Designing a nanobody against a DUF302 domain-containing protein

The target is a DUF302 domain-containing protein from Thermoplasmatales, and the binder is a nanobody of 120 residues.

Target sequence: MYAYEKVVDSGADQLFSRIYKKLKDENWVVVSYVDISEMMKKQYNITMEPYYIMDVCYPPAARELLDDNYDIGAFIPCKVILAQRDKKTKVIIPRPSVLSREFLNSSGKIAEKYEDIIINLVDAEIK

Starting binder sequence: QVQLQESGGGLVQAGGSLRLSCAASGSTYSINEMGWYRQAPGKEREFVAGILGPGVTDYADSVKGRFTISRDNDTVYLQMNSLKPEDTAVYYCAAALGVVGRNVGGMDYWGQGTQVTVSS

The predicted pose of the binder on its target:
């Protein structure tokens, strides 16, 4: 599977807040996020349910990952996607380890170490 | 081109309240973070409170419990209760397209500031 995926009965705004606080407490950085629904409303006057794409980084890991495979920037920073539909939210975390093995001829071992940490943090928070 | 316009500053007695507001205009992009900073005479500008679009908030320890930040789209508010003379400063609205936390240097846009003066 290319990603961790889980559907929960919480709204994306609430999940964003819980996940953000957990990541911050564990010294992970949310560098930015894309608010798809706000962008669609502002630019096209289209209303949709909340859809967030969080860019998440552990800065010490970035140097290690780039030293291992300089093309890894195609798949990092890690993303946490919160896609709300019909009062449920799908949480998606693409796995750079899988993607780099498939497309970059990499072992993916360093990426797997860091993605497993963020996946476990997020999975424990949304239970 | 994002422009920030603050309002709501003024003179108030210690223990009193003020409500600051700041509207951002001209952004075609989502503004990830909005916040309030303040600068007293002779001091460096310091973080007061920040808020993300989904509603996540953060507060400086010196104002926690007394100040409340809130956000409605691209308008940010600061409710300031139980004001103290040490809260006297110019208060600046700030906005970033990314997430910067308490880093003054990471904010992309700044308002011109509004004076808050708390008399004893």
């Amino acid at each position: 599977m290319y990603a961790y995926e889980k559907v929960v009965d919480s709204g994306a705004d609430q999940l964003f807040s819980r996940i953000y606080k957990k990541l911050k407490d564990e010294n992970w950085v949310v560098v930015s996020y894309v608010d798809i629904s706000e962008m669609m409303k502002k630019q096209y006057n289209i209303t949709m349910e909340p859809y967030y794409i969080m860019d998440v980084c552990y800065p010490p890991a970035a140097r290690e990952l780039l030293d291992d495979n300089y093309d890894i920037g195609a798949f990092i920073p890690c993303k946490v996607i919160l896609a709300q539909r019909d009062k449920k939210t799908k949480v998606i975390i693409p796995r750079p380890s899988v993607l780099s093995r498939e497309f970059l001829n990499s072992s993916g071992k360093i990426a797997e170490k860091y993605e497993d940490i963020i996946i476990n943090l997020v999975d424990a928070e949304i239970k | 081109q994002v422009q920030l316009q603050e309002s709501g500053g003024g003179l108030v007695q210690a223990g009193g309240s003020l409500r600051l507001s700041c509207a951002a205009s001209g952004s075609t992009y989502s503004i990830n973070e909005m916040g309030w900073y303040r600068q007293a005479p002779g001091k460096e500008r310091e973080f007061v409170a920040g808020i993300l679009g989904p509603g996540v908030t953060d507060y400086a320890d010196s104002v926690k419990g007394r100040f409340t930040i809130s956000r409605d789209n691209d308008t940010v508010y600061l409710q300031m209760n139980s004001l103290k003379p040490e809260d006297t400063a110019v208060y600046y609205c700030a906005a970033a397209l990314g997430v910067v936390g308490r880093n003054v240097g990471g904010m992309d846009y700044w308002g011109q500031g509004t004076q808050v003066t708390v008399s004893s």

Binder residues are numbered straight along the chain shown, not by an antibody scheme. Every structure and every binding outcome here was computed with a model; nothing was measured.

In the starting model, the binder covers a site built from helices and strands of the target. CDR2 lies over a mostly nonpolar and aromatic patch. L52 packs against the target's F16, Y20 and Y33, P54 against F16, Y33 and Y52, and V56 against F16, S17 and Y20. D58 forms a salt bridge with the target's K24. Next to this patch runs the target strand holding V30 to Y33. There V99 of CDR3 packs and pairs backbone to backbone with V31, the backbone of G53 hydrogen-bonds to Y33, and N32 of CDR1 holds Y33 through both its backbone and its side chain. Beyond the strand is a more polar helix, where the backbones of T28 and Y29 reach the target's Q43 and K42. D74, in the framework, pairs with K42 but also sits near the like-charged E38.

Each trial alters the parent, the best design so far. Replacements are carried forward only if the new design is predicted to be better.

Trial 1 makes the replacement P54I in CDR2. The variant is expected to be a much weaker binder, so the parent stays. P54 rests on the target's F16, Y33 and Y52, and with isoleucine the model finds no placement it trusts. Isoleucine is nonpolar too, so greasiness alone does not seem to be enough; the rigid, compact ring of proline may be what suits this spot.

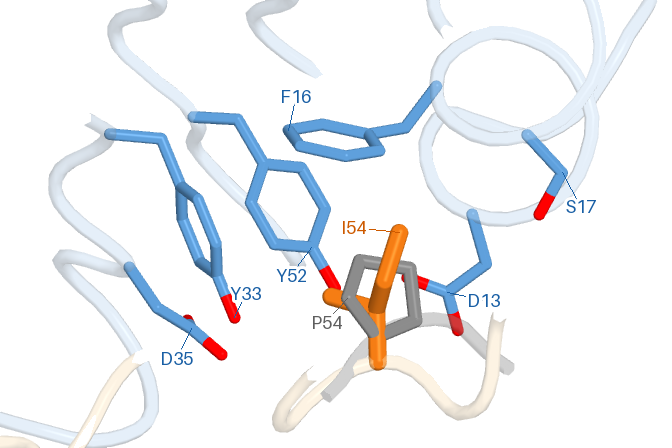
P54I beside the target's F16, Y33 and Y52, with the old side chain in gray, the new one in orange and the target's residues in blue. Dashes in these pictures mark polar contacts in a single prediction; the discussion ignores those that don't recur across predictions.

Trial 2 makes the replacement V56E, also in CDR2. It is expected to hurt binding badly, and the parent is kept. Valine packs on F16, S17 and Y20 of the target, whereas the glutamate variant has no reliable modelled position. A likely reason is that a charged side chain is poorly suited to a surface dominated by two aromatic rings.

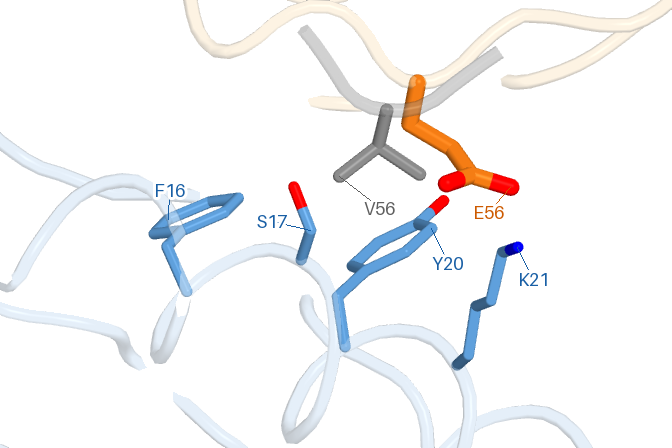
V56E beside the target's F16, S17, Y20 and K21.

Trial 3 combines E33G/M34V/L52P. The triple variant is predicted to bind far more weakly than the parent, which remains in place. E33 and M34, in CDR1, have no steady contact with the target, while L52 packs on F16, Y20 and Y33. Replacing leucine with the smaller proline could cost some of that packing, but the model gives no dependable pose, and the three changes cannot be separated.

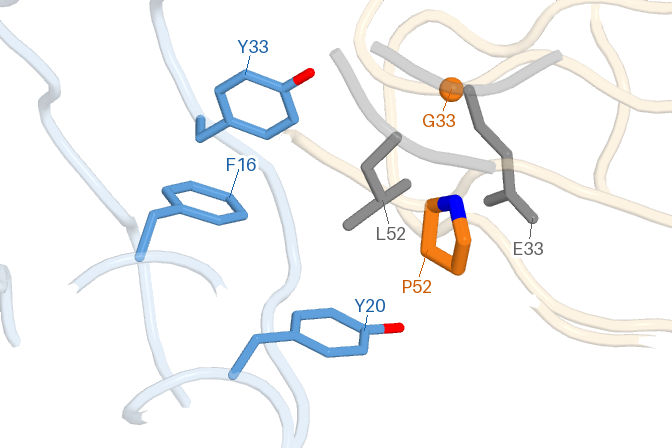
E33G and L52P, with the target's F16, Y20 and Y33.

Trial 4 changes three CDR2 residues together, P54K/V56M/D58E. The result is expected to be a much weaker binder, and none of the three is carried forward. In the parent, P54 and V56 pack on the aromatic patch, and D58 pairs with the target's K24. D58E keeps the negative charge, and V56M keeps a nonpolar side chain; P54K puts a charge where a nonpolar ring sat, which may be the harshest change. With the variant's pose uncertain, that remains a guess.

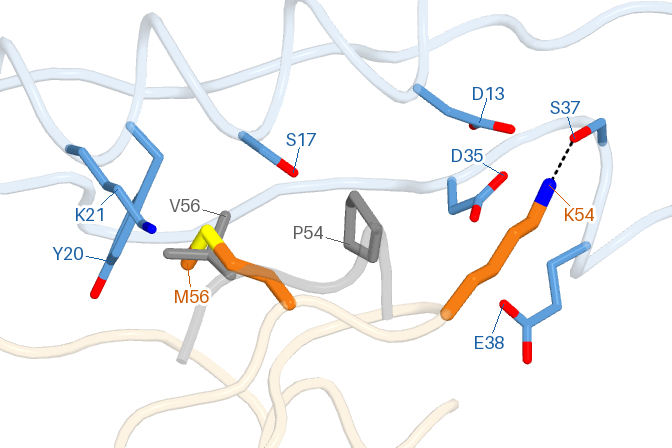
P54K and V56M near the target's D13, S17, Y20, K21 and E38.

Trial 5 makes the replacement N32E in CDR1. A large loss of binding is predicted, and the parent stands. The side chain of N32 hydrogen-bonds to the backbone of the target's Y33, its own backbone also bonds to Y33, and it packs there as well. The model cannot confidently place the variant. Glutamate is longer and negatively charged, so it probably does not fill the role of the short, neutral asparagine.

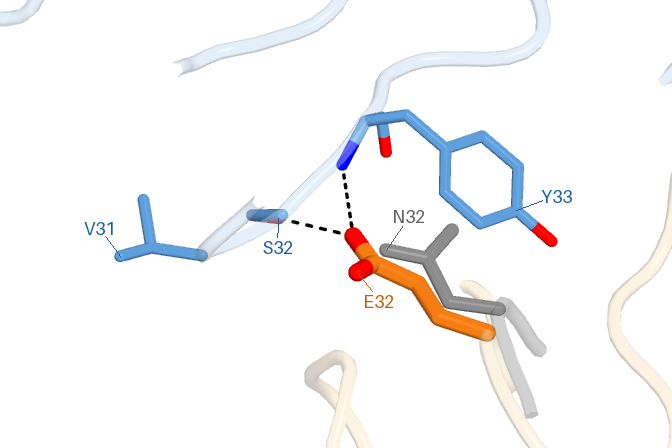
N32E beside the target's V31, S32 and Y33.

Trial 6 makes the replacement T28Q, at the edge of CDR1. The variant is expected to bind about as well as the parent, so the parent is retained. The one contact at this position, a hydrogen bond to the target's Q43, comes from the binder's backbone, and it is still there with glutamine. That probably explains why the change of side chain matters so little.

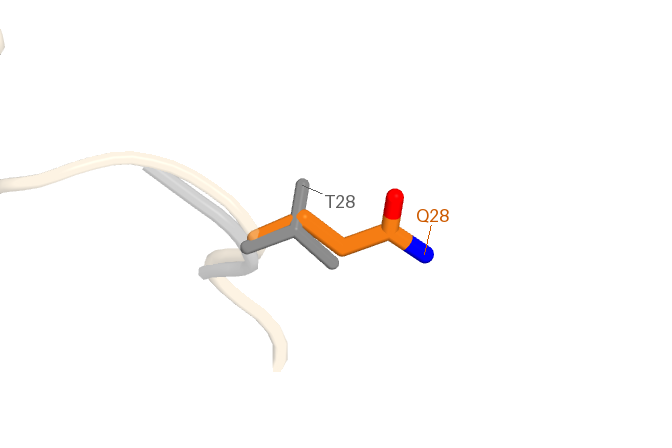
T28Q, with no target residue close enough to be drawn.

Trial 7 joins S30G/N32Q/P54A. It is expected to be a much weaker binder than the parent, which does not change. S30 only grazes the target's helix around E38 and K42, but N32 holds Y33, and P54 packs on F16, Y33 and Y52. Glutamine keeps the amide of asparagine on a longer side chain, and alanine offers less surface than proline. Either could do harm, and with no trusted pose the trial cannot say which does.

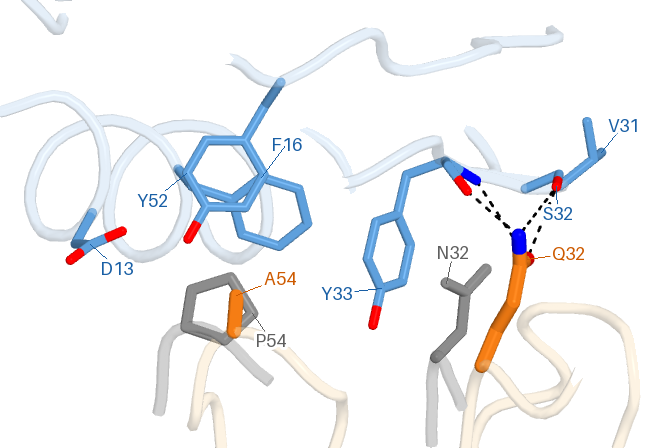
N32Q and P54A, with the target's F16, S32, Y33 and Y52.

Trial 8 makes the replacement S30Y in CDR1. This variant is expected to be a stronger binder, and it becomes the parent, with Y30 carried forward. Y30 itself has no steady contact with the target; the differences lie in its neighbors. Y29 now packs on the target's M39 and K42, and T28 hydrogen-bonds to K42. In exchange, the backbone bonds from T28 to Q43 and from Y29 to K42 are gone, as is the packing of L52 on Y33. The added packing by Y29 may account for the gain, though the contacts do not show how Y30 brings it about.

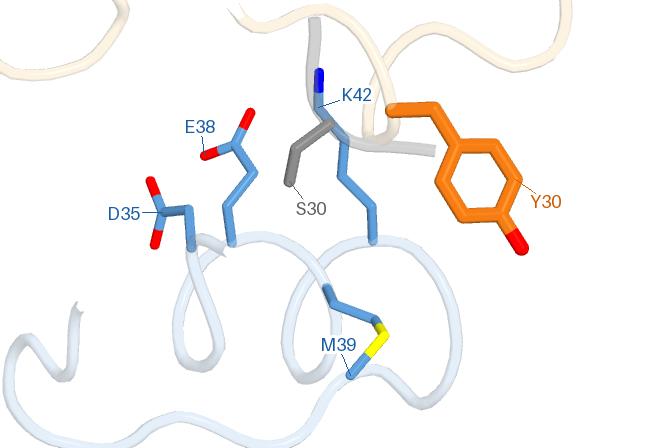
S30Y near the target's D35, E38, M39 and K42.

Trial 9 makes the replacement L52R in CDR2. The change is expected to hurt binding severely, and the parent holds. L52 packs on the target's F16 and Y20, and the model has no confident position for the arginine variant. As with the glutamate at 56, a charged side chain is probably a poor match for this aromatic patch.

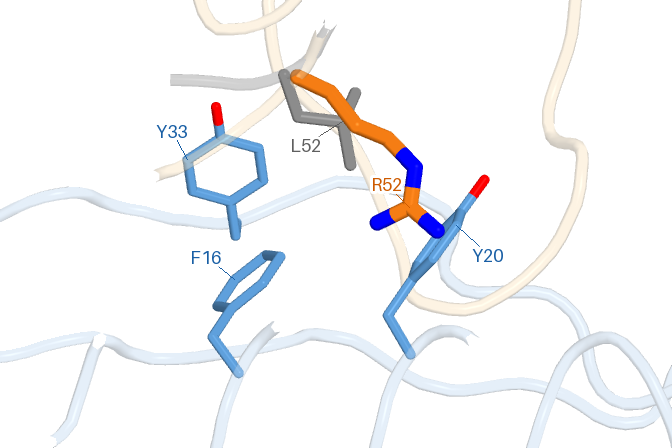
L52R laid onto the earlier design's pose, near the target's F16, Y20 and Y33.

Trial 10 makes the replacement N32Y. Binding is predicted to be far weaker, so N32 stays in the parent. The asparagine packs on the target's S32 and Y33 and keeps both of its hydrogen bonds to Y33. Tyrosine carries no charge, so charge cannot be the objection here; its bulk is the more likely one. The variant's own pose is too uncertain to confirm this.

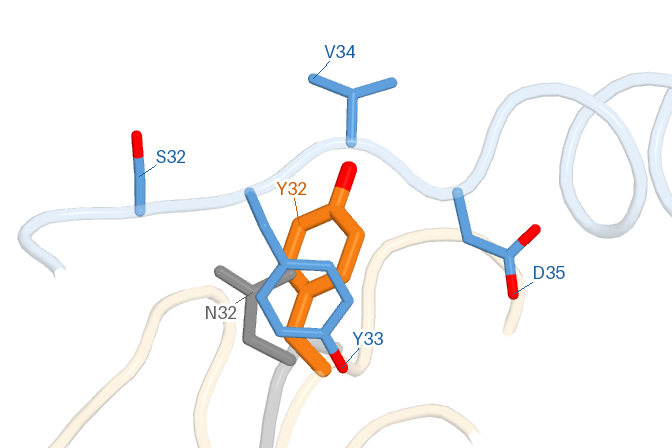
N32Y beside the target's S32, Y33, V34 and D35.

Trial 11 combines T28N/N32E/P54F. The variant is expected to be a much weaker binder, and the parent is unchanged. T28 hydrogen-bonds to the target's K42, N32 holds Y33, and P54 packs on F16, Y33 and Y52. N32E was already predicted to be very harmful on its own in the starting design, so it could be enough to explain the loss. What T28N and P54F contribute is hidden.

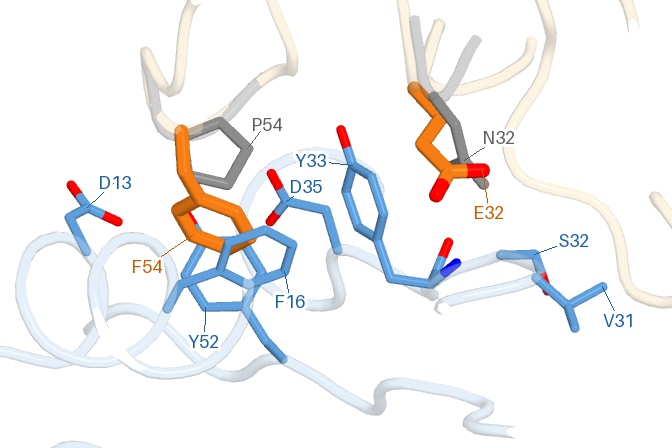
N32E and P54F laid onto the earlier design's pose, near the target's F16, S32, Y33 and Y52.

Trial 12 makes the replacement Y29W in CDR1. It is expected to help, and W29 joins Y30 in the new parent. Tyrosine packs on the target's M39, K42 and Q43 and hydrogen-bonds to Q43. Tryptophan keeps the packing but not the hydrogen bond, while nearby P54 shifts its packing from Y33 to D13. The larger aromatic surface of tryptophan probably outweighs the lost bond.

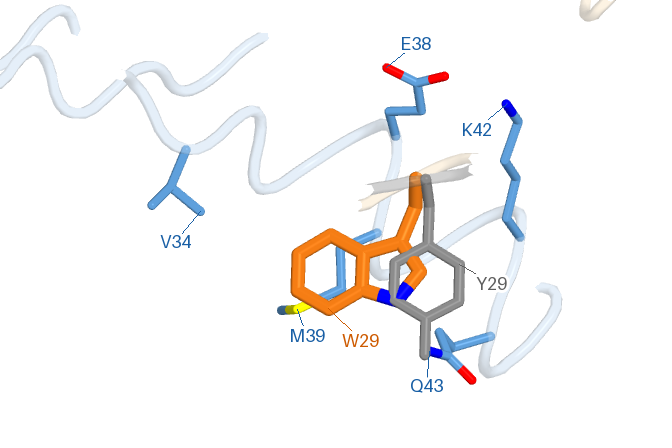
Y29W against the target's E38, M39, K42 and Q43.

Trial 13 combines W29Y/P54A/G105D. The variant is expected to be a weaker binder, though not drastically so, and the parent remains. Y29 regains its hydrogen bond to the target's Q43, A54 still packs on D13 and F16, and D105 makes no steady contact. The model even adds packing of L52 on Y33 and a salt bridge from the binder's R71 to E38. The contacts therefore do not explain the loss. Going back from tryptophan to tyrosine fits it, given the previous trial, but the other two changes may share in it.

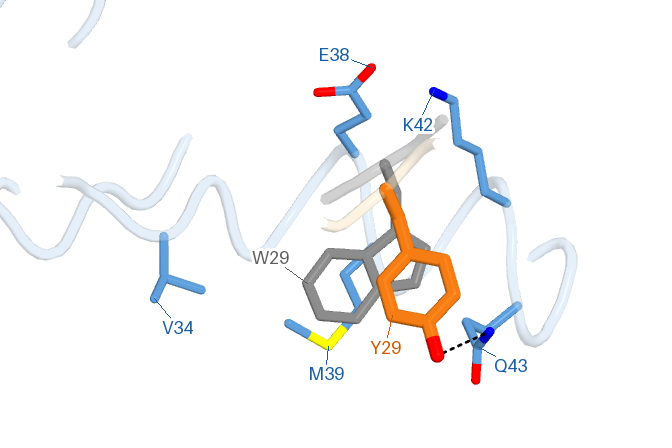
W29Y against the target's E38, M39, K42 and Q43.

Trial 14 makes the replacement G98A in CDR3. No real change in binding is predicted, and the parent is kept. G98 lightly touches the target's V31 and S32, and alanine does the same. One extra methyl group seems to make little difference at so slight a contact.

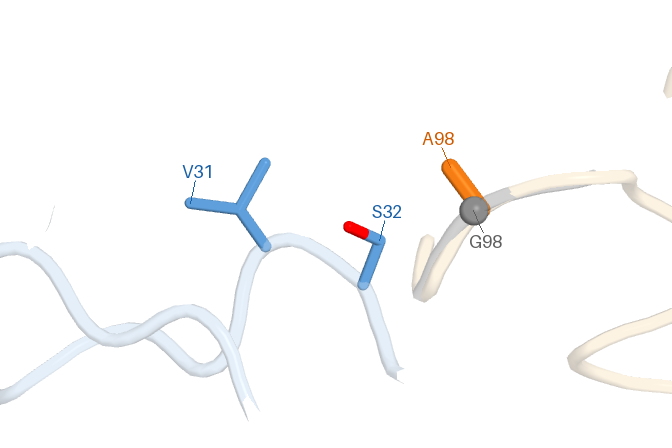
G98A beside the target's V31 and S32.

Trial 15 joins Y30R/V56L/D108N. The variant is expected to be a stronger binder, and all three replacements enter the parent. L56 packs on the target's F16, S17 and Y20 as valine did, and also reaches K21. W29 now packs on E38 as well, while the salt bridge from D58 to K24 disappears. Neither R30 nor N108 has a steady contact with the target. Leucine's larger nonpolar side chain is a plausible source of the gain, but the trial does not isolate it.

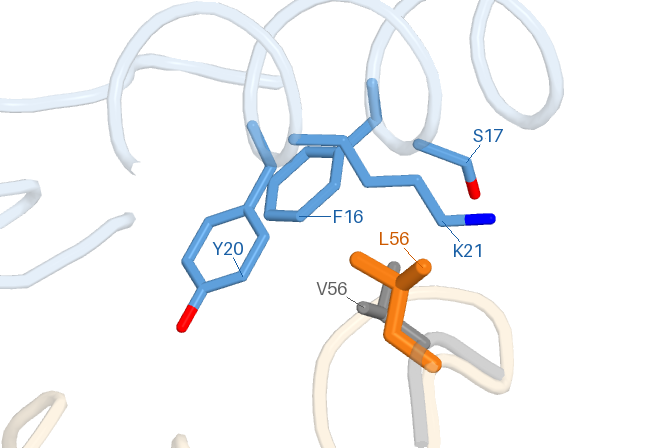
V56L against the target's F16, S17, Y20 and K21.

This last variant is the best design overall. It differs from the start by Y29W/S30R/V56L/D108N and is predicted to be a far stronger binder, with moderate confidence in its modelled interface.

Final binder sequence: QVQLQESGGGLVQAGGSLRLSCAASGSTWRINEMGWYRQAPGKEREFVAGILGPGLTDYADSVKGRFTISRDNDTVYLQMNSLKPEDTAVYYCAAALGVVGRNVGGMNYWGQGTQVTVSS

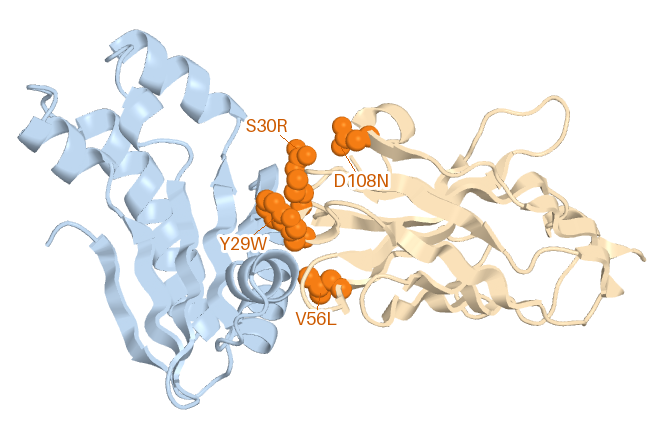
The whole final complex, with the target in pale blue, the binder in pale orange, and the side chains that differ from the start as orange spheres.

What does this target want from a binder? The predictions favor a nonpolar CDR2 over its F16 and Y20. Position 52 favors leucine; arginine there is expected to be very harmful. Position 56 favors a nonpolar side chain, either valine or perhaps the larger leucine, and not glutamate. Position 54 favors proline: isoleucine alone is predicted to be far worse, and alanine, lysine and phenylalanine appear only in weaker combinations, so their own effects are unknown.

At the target's Y33, position 32 favors asparagine, a short, neutral residue that bonds through both side chain and backbone. Glutamate and tyrosine are each expected to cost a great deal, and glutamine is untested alone. G53 and V99 also hold this strand in the final model, but no trial changes them.

Over the helix with M39, K42 and Q43, position 29 favors a broad aromatic side chain, tryptophan above tyrosine. Position 30 acts less directly: tyrosine is expected to improve on serine, while arginine is supported only as part of a combination. Positions 28 and 98 look tolerant of the single changes tried, T28Q and G98A. The salt bridge from D58 to K24 seems dispensable, since the best design lacks it. Above all, the predictions advise against placing charge on the aromatic patch or trading away N32's fit at Y33.